# Substitutions in a minibinder against a Serratia fonticola winged helix-turn-helix protein

The target was a winged helix-turn-helix domain-containing protein from Serratia fonticola.

Target sequence: MVGYYLIDKKIVYNNDHGEILNLNEPEVKVKLSNPAAKCLQKLIDADHQIVSPDELIDDIWGQKGVIVGTNTLYQHIYILRKHLCSLGLDKNIIKTTPRSGFNIPQEFTIEPFQDEVEYVKQEDHQKQQQQVEEQPALAINASPPPKKQLIKKK

Starting binder sequence: SEEEKKKLVNEALSYMYQYAYVIDDEDAMKEEIGEEVLKRIYKLIKKLEKKGYLGELKSDLFKKFRKQVKKVYKKYLQ

All structures and their effects on binding were computed, not measured.

## Tyr19 to Thr and Asp25 to Asn

The modeled complex suggested that Tyr19 to Thr with Asp25 to Asn greatly loosened binding. In the starting binder, Tyr19 rested on target Thr96 and Asp25 formed a salt bridge with target Lys91. Lacking both ring and charge, the mutant could not be placed reliably, and the start remained the working design.

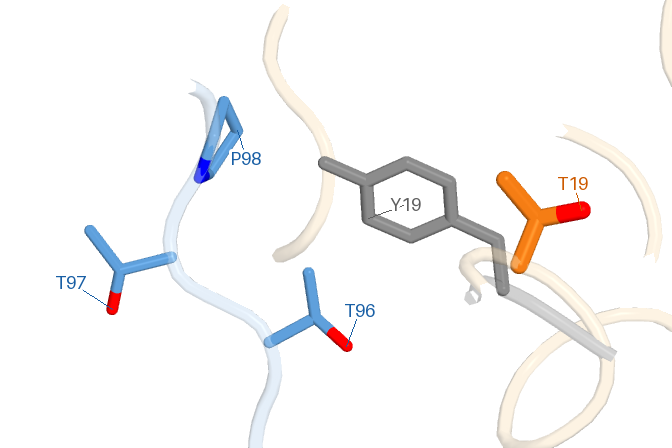
Tyr19 to Thr overlaid on the earlier pose near target Thr96 and Pro98, with the old side chain gray, the new orange and the target blue. These views use one predicted model apiece and draw its polar contacts as dashes; the description keeps to bonds found in a majority of the models.

## Ala28 to Gln and Lys67 to Arg

Given Ala28 to Gln and Lys67 to Arg, the model expected much better binding. On binder helix 2, Gln28 hydrogen-bonded to target Lys91 and Asn92, where alanine had made no steady contact. Position 67 had no lasting partner either way. The longer amide was the plausible explanation, though it was not tested alone. Both substitutions were carried forward.

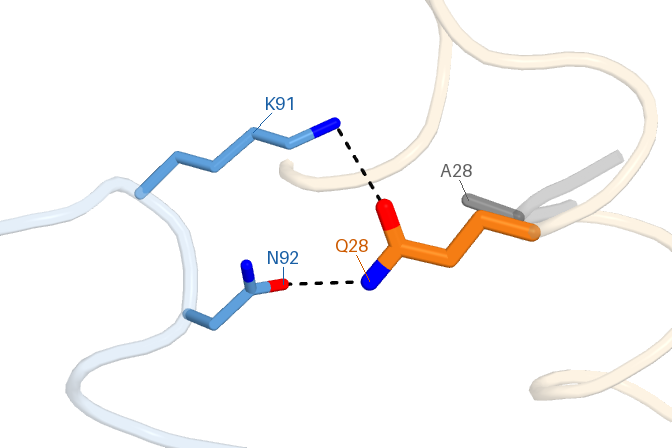
Ala28 to Gln beside target Lys91 and Asn92.

## Tyr17 to Met and Asp25 to Trp

For Tyr17 to Met with Asp25 to Trp, the predicted verdict was strongly unfavorable. Tyr17, on binder helix 1, had lain against target Tyr74, Gln75 and Tyr78, while Asp25 by then only grazed target Lys91. No dependable pose emerged, perhaps because this aromatic patch needed a flat ring.

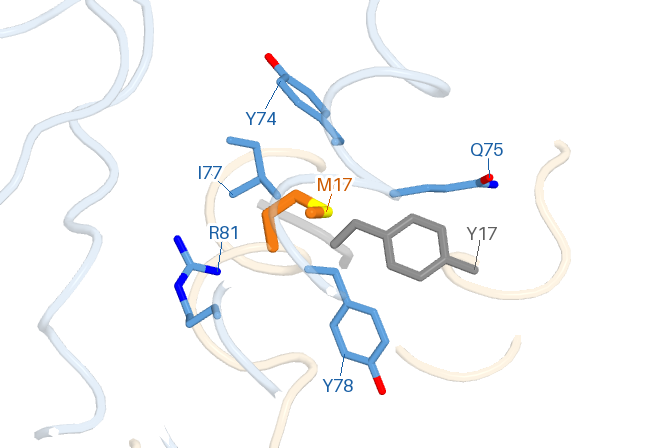
Tyr17 to Met among target Tyr74, Gln75 and Tyr78.

## Asp25 to Gln and Glu36 to Gln

With Asp25 to Gln and Glu36 to Gln, the binder was predicted to bind far less readily. Asp25 had sat near target Lys91, and Glu36 on helix 3 had paired with target Arg99. Neutralizing two acids facing basic loops may explain why the mutant's placement became uncertain.

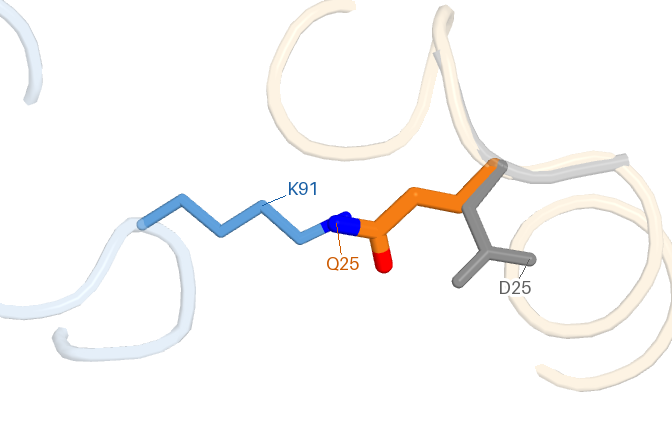
Asp25 to Gln overlaid on the earlier pose, beside target Lys91.

## Val22 to Leu and Glu32 to Asp

My reading of the prediction was that Val22 to Leu with Glu32 to Asp strengthened binding. Leu22 just reached target Asn92, where valine had lacked a steady partner, and Asp32 brushed target Lys95, Thr96 and Pro98 as glutamate had.

The benefit may have been indirect: binder Tyr19 gained packing against target Pro98 and binder Asp25 recovered its salt bridge, although binder Tyr21 lost its packing against target Thr96. Both substitutions entered the working design.

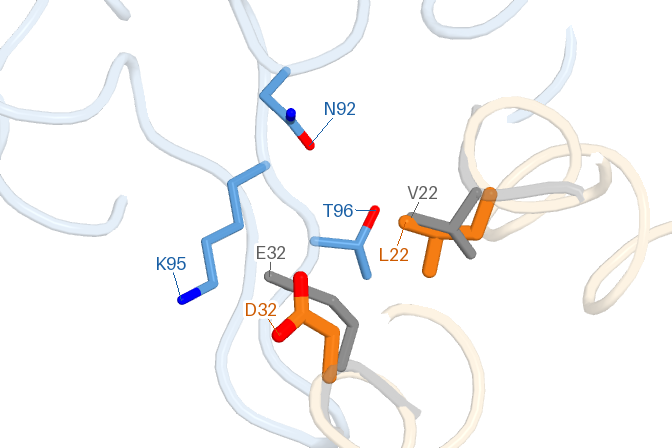
Glu32 to Asp and Val22 to Leu near target Asn92, Lys95 and Thr96.

## Tyr17 to Asn and Leu61 to Met

If tested, Tyr17 to Asn with Leu61 to Met was expected to fall far behind the working design. Tyr17 and Leu61, from binder helices 1 and 4, had both leaned on target Tyr78. The mutant had no convincing pose, and a small polar amide probably covered that ring poorly.

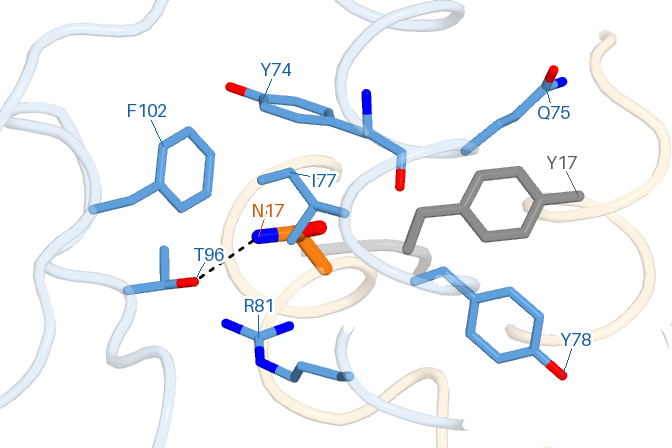
Tyr17 to Asn facing target Tyr74, Gln75 and Tyr78.

## Leu13 to Val and Tyr19 to Gln

Modeling suggested that Leu13 to Val with Tyr19 to Gln loosened binding severely. Leu13 had only skimmed target Asn71, whereas Tyr19 had covered target Thr96 and Pro98. Aromatic rings sit well on proline, so I suspected the lost tyrosine, but the complex was too uncertain to tell.

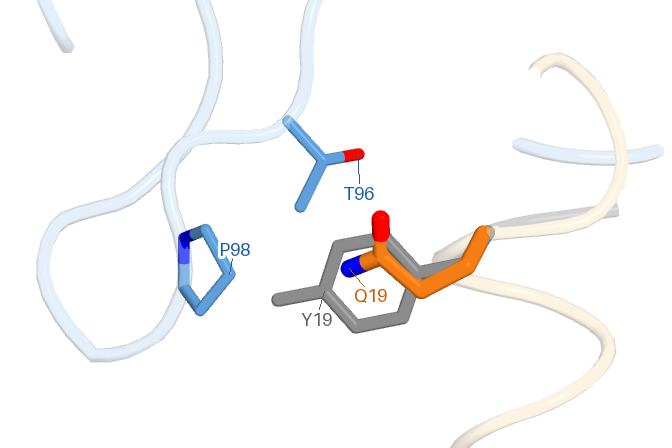
Tyr19 to Gln beside target Thr96 and Pro98.

## Tyr21 to Phe and Asp25 to Thr

Given Tyr21 to Phe and Asp25 to Thr, expected binding was greatly diminished, with no trustworthy pose. Tyr21 had packed against target Arg81 and Lys95 and hydrogen-bonded to the backbone of target Thr96. Phenylalanine lacked the hydroxyl, and threonine could not replace the salt bridge to target Lys91. Either loss could have mattered.

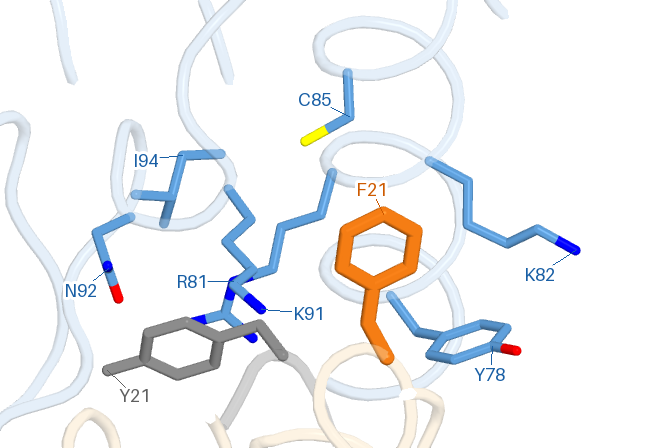
Tyr21 to Phe near target Arg81, Lys91 and Asn92.

## Tyr21 to Asp and Leu61 to Phe

On Tyr21 to Asp with Leu61 to Phe, the computed verdict was heavily unfavorable, and the pose was unresolved. Aspartate probably lacked the reach for tyrosine's bond to the target backbone, while phenylalanine may have crowded target Tyr78 where leucine had fitted.

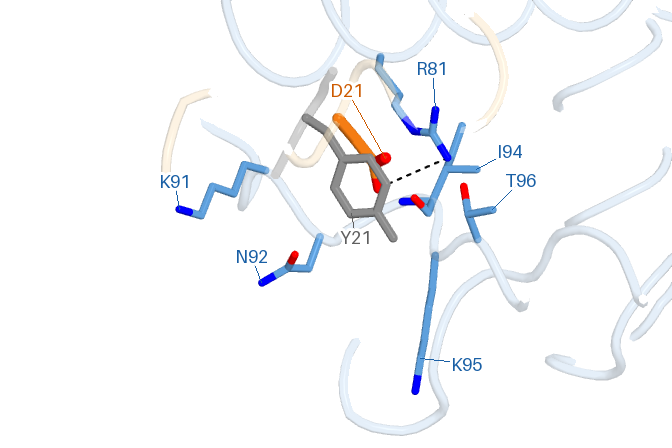
Tyr21 to Asp near target Arg81, Lys95 and Thr96.

## Asp32 to Phe and Glu36 to Arg

Carrying Asp32 to Phe and Glu36 to Arg, the binder bound less readily in the model. Phe32 turned a glancing contact with target Lys95 into packing, but Arg36 replaced the salt bridge to target Arg99 with a presumably repulsive like charge. Binder Ala20 also lost its packing against target Tyr78.

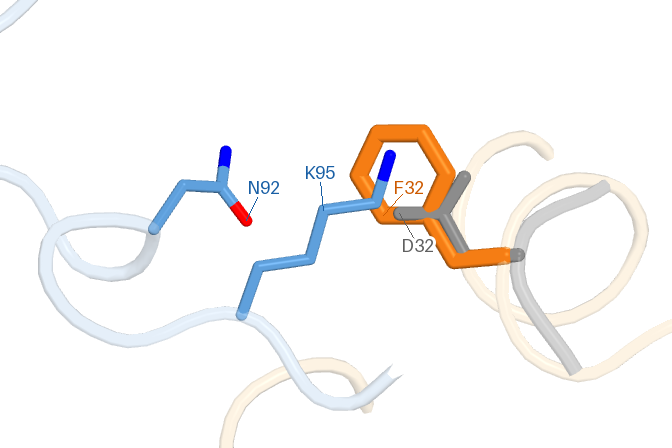
Asp32 to Phe beside target Asn92 and Lys95.

## Ser14 to Gly and Gln68 to Val

I took from the prediction that Ser14 to Gly with Gln68 to Val strengthened binding. Ser14 had rested against target Tyr74, whereas Gly14 only grazed it and target Asn71. Neither residue at position 68 made steady contact. Binder Asn10 gained a backbone hydrogen bond with target Asn71, so removing a side chain perhaps let helix 1 settle better, although Val68 may also have contributed. Both substitutions were kept.

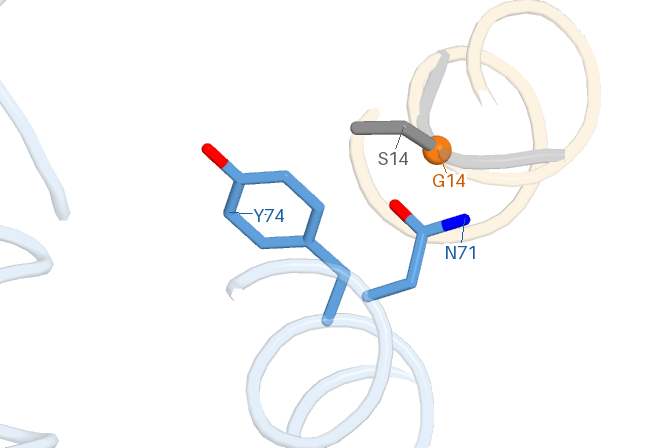
Ser14 to Gly beside target Asn71 and Tyr74.

## Tyr17 to Met and Leu61 to Val

In a test, Tyr17 to Met with Leu61 to Val would be expected to trail the working design badly. Both substitutions trimmed side chains that had met target Tyr78, plausibly leaving the aromatic patch underpacked. The model found no reliable placement.

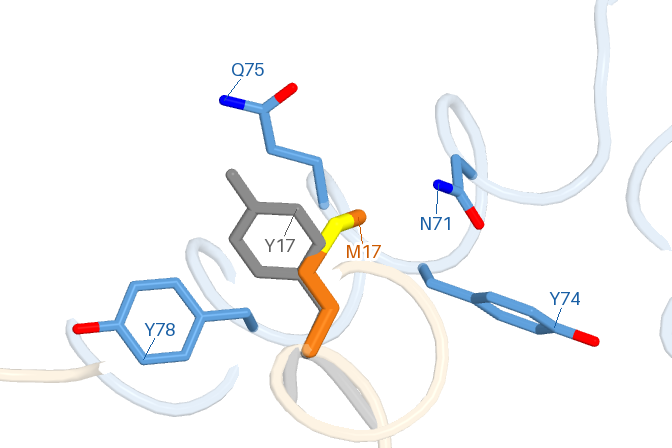
Tyr17 to Met overlaid on the earlier pose, with target Tyr74, Gln75 and Tyr78.

## Gly14 to Tyr and Gln18 to His

The model suggested that Gly14 to Tyr with Gln18 to His loosened binding sharply, leaving the pose in doubt. Gln18 had packed against target Tyr74 and made backbone hydrogen bonds with target Arg81 and Thr96. Histidine may have missed that geometry, and tyrosine may have been too bulky where glycine skimmed the target helix.

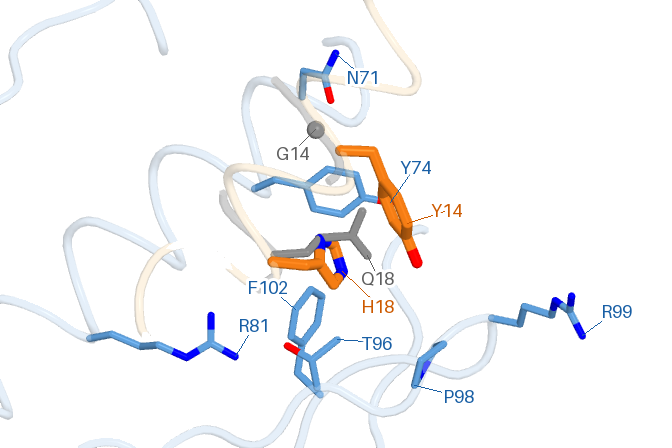
Gln18 to His and Gly14 to Tyr near target Asn71, Tyr74, Arg81 and Thr96.

## Asp25 to Val and Asp32 to Leu

Given Asp25 to Val and Asp32 to Leu, the model expected much poorer binding. Target Lys91 lost both its salt bridge to binder Asp25 and its hydrogen bond to binder Gln28, and Val25 merely brushed it. Leu32, like the aspartate, made only light contacts around target Lys95. Hydrophobic side chains apparently offered these lysines little.

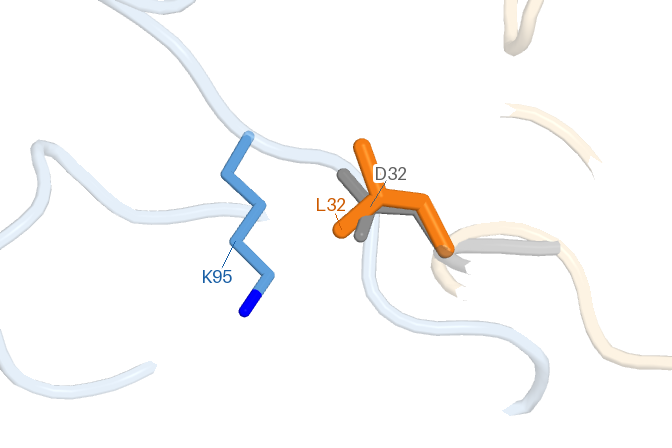
Asp32 to Leu beside target Lys95.

## Ile33 to Val and Glu36 to Asp

For Ile33 to Val with Glu36 to Asp, the predicted verdict was about neutral. Val33 grazed target Pro98 as isoleucine had, and Asp36 retained the salt bridge to target Arg99, suggesting that charge mattered more than length there. The working design stayed unchanged.

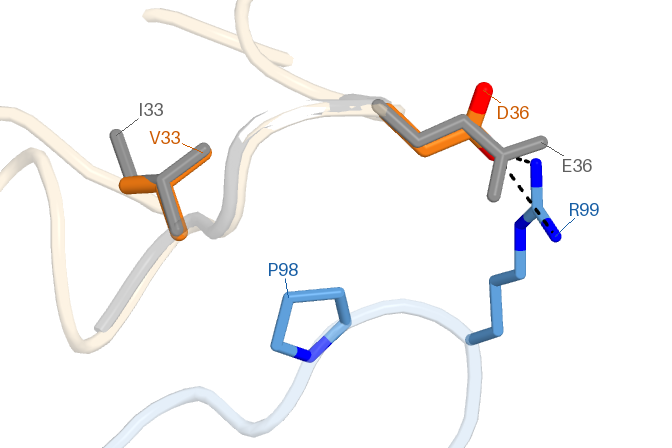
Glu36 to Asp and Ile33 to Val beside target Pro98 and Arg99.

## Tyr19 to Asn and Asp25 to Tyr

With Tyr19 to Asn and Asp25 to Tyr, the modeled binder engaged far less readily. Asn19 gave up the packing against target Thr96 and Pro98, and Tyr25 lay against target Lys91 in place of the salt bridge. That lysine gained contacts with binder Tyr21 and Asp32, but these apparently could not compensate. Hydrogen bonds also vanished from binder Gln18 and Tyr21 to target Thr96, and from binder Gln28 to target Asn92.

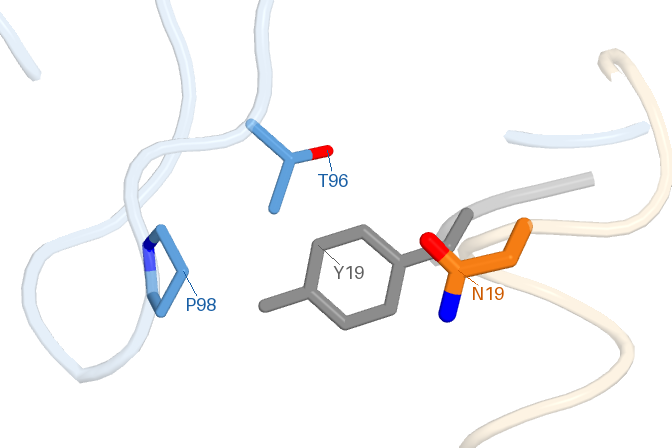
Tyr19 to Asn beside target Thr96 and Pro98.

## Gly14 to Arg and Tyr17 to Ala

My reading of the model was that Gly14 to Arg with Tyr17 to Ala greatly weakened binding. The pair added bulk beside target Asn71 and Tyr74 while removing the ring that had spanned target Tyr74, Gln75 and Tyr78. Either could explain the lack of a settled pose.

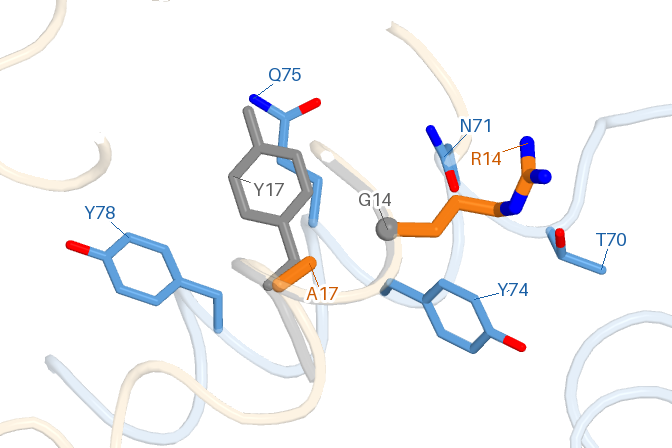
Tyr17 to Ala and Gly14 to Arg overlaid on the earlier pose, with target Asn71, Tyr74 and Tyr78.

## Leu22 to Arg and Val37 to Leu

If tested, Leu22 to Arg with Val37 to Leu was predicted to finish far behind the working design. Two light contacts became firmer, with Arg22 hydrogen-bonding to target Asn92 and Leu37 packing against target Pro98. However, binder Gln28 lost its bonds to target Lys91 and Asn92, possibly because arginine competed for that loop.

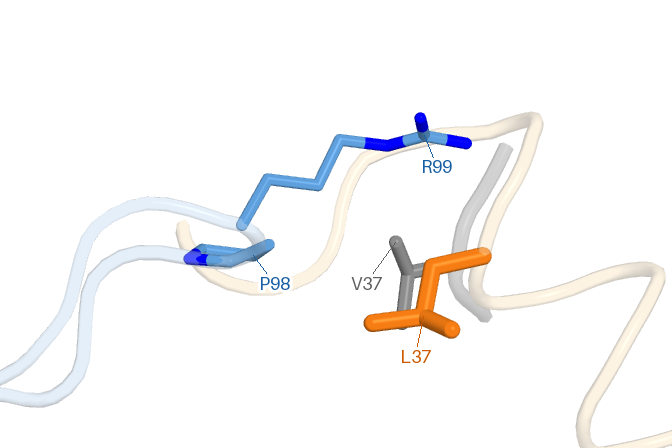
Val37 to Leu beside target Pro98 and Arg99.

## Tyr17 to Arg and Gln28 to Tyr

The modeled complex suggested that Tyr17 to Arg with Gln28 to Tyr greatly loosened binding. The binder adopted a different pose, in which Arg17 held none of tyrosine's contacts. Tyr28 traded glutamine's hydrogen bonds for packing against target Tyr78, Arg81 and Lys91 and a bond to that lysine's backbone, apparently a poor exchange.

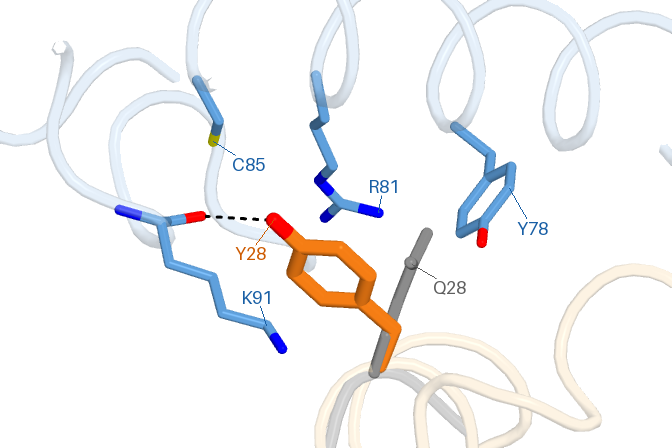
Gln28 to Tyr near target Tyr78, Arg81 and Lys91, with the earlier binder overlaid on the mutant's pose.

## The final design and what the target wants

The best design combined Ser14 to Gly, Val22 to Leu, Ala28 to Gln, Glu32 to Asp, Lys67 to Arg and Gln68 to Val. It was predicted to bind far better than the start, through a confidently modeled interface.

Final sequence: SEEEKKKLVNEALGYMYQYAYLIDDEDQMKEDIGEEVLKRIYKLIKKLEKKGYLGELKSDLFKKFRRVVKKVYKKYLQ

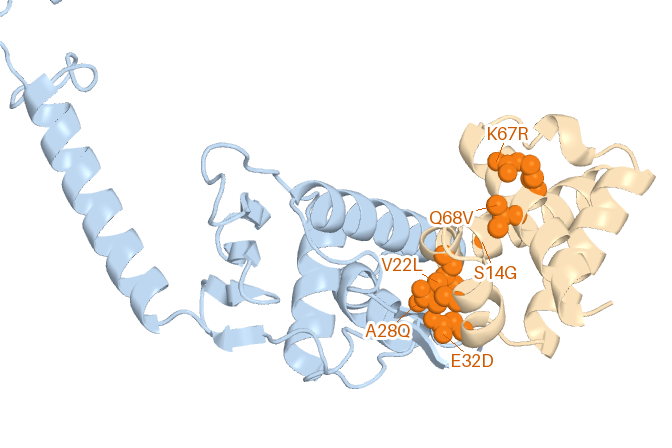
The final complex, with the target pale blue, the binder pale orange and the substituted side chains as orange spheres.

Substitutions always came in pairs, so preferences at single positions remained inferences. The predictions favored an aromatic face on binder helix 1: Tyr17 against target Tyr74, Gln75 and Tyr78, Tyr19 over target Thr96 and Pro98, and Tyr21 against target Arg81 and Asn92. Binder Gln18 and Tyr21 added hydrogen bonds at target Thr96, while nonpolar binder Ala20 and Leu61 covered target Tyr78.

Around that core, the predictions favored an acid at binder position 25 for target Lys91, either acid at 36 for target Arg99, glutamine at 28 for target Lys91 and Asn92, and minimal bulk at 14. They disfavored mutants that replaced the binder's interface tyrosines, removed its charge at 25, put a positive charge at 36 or disturbed the hydrogen bonds of its Gln28, even when new contacts appeared in return.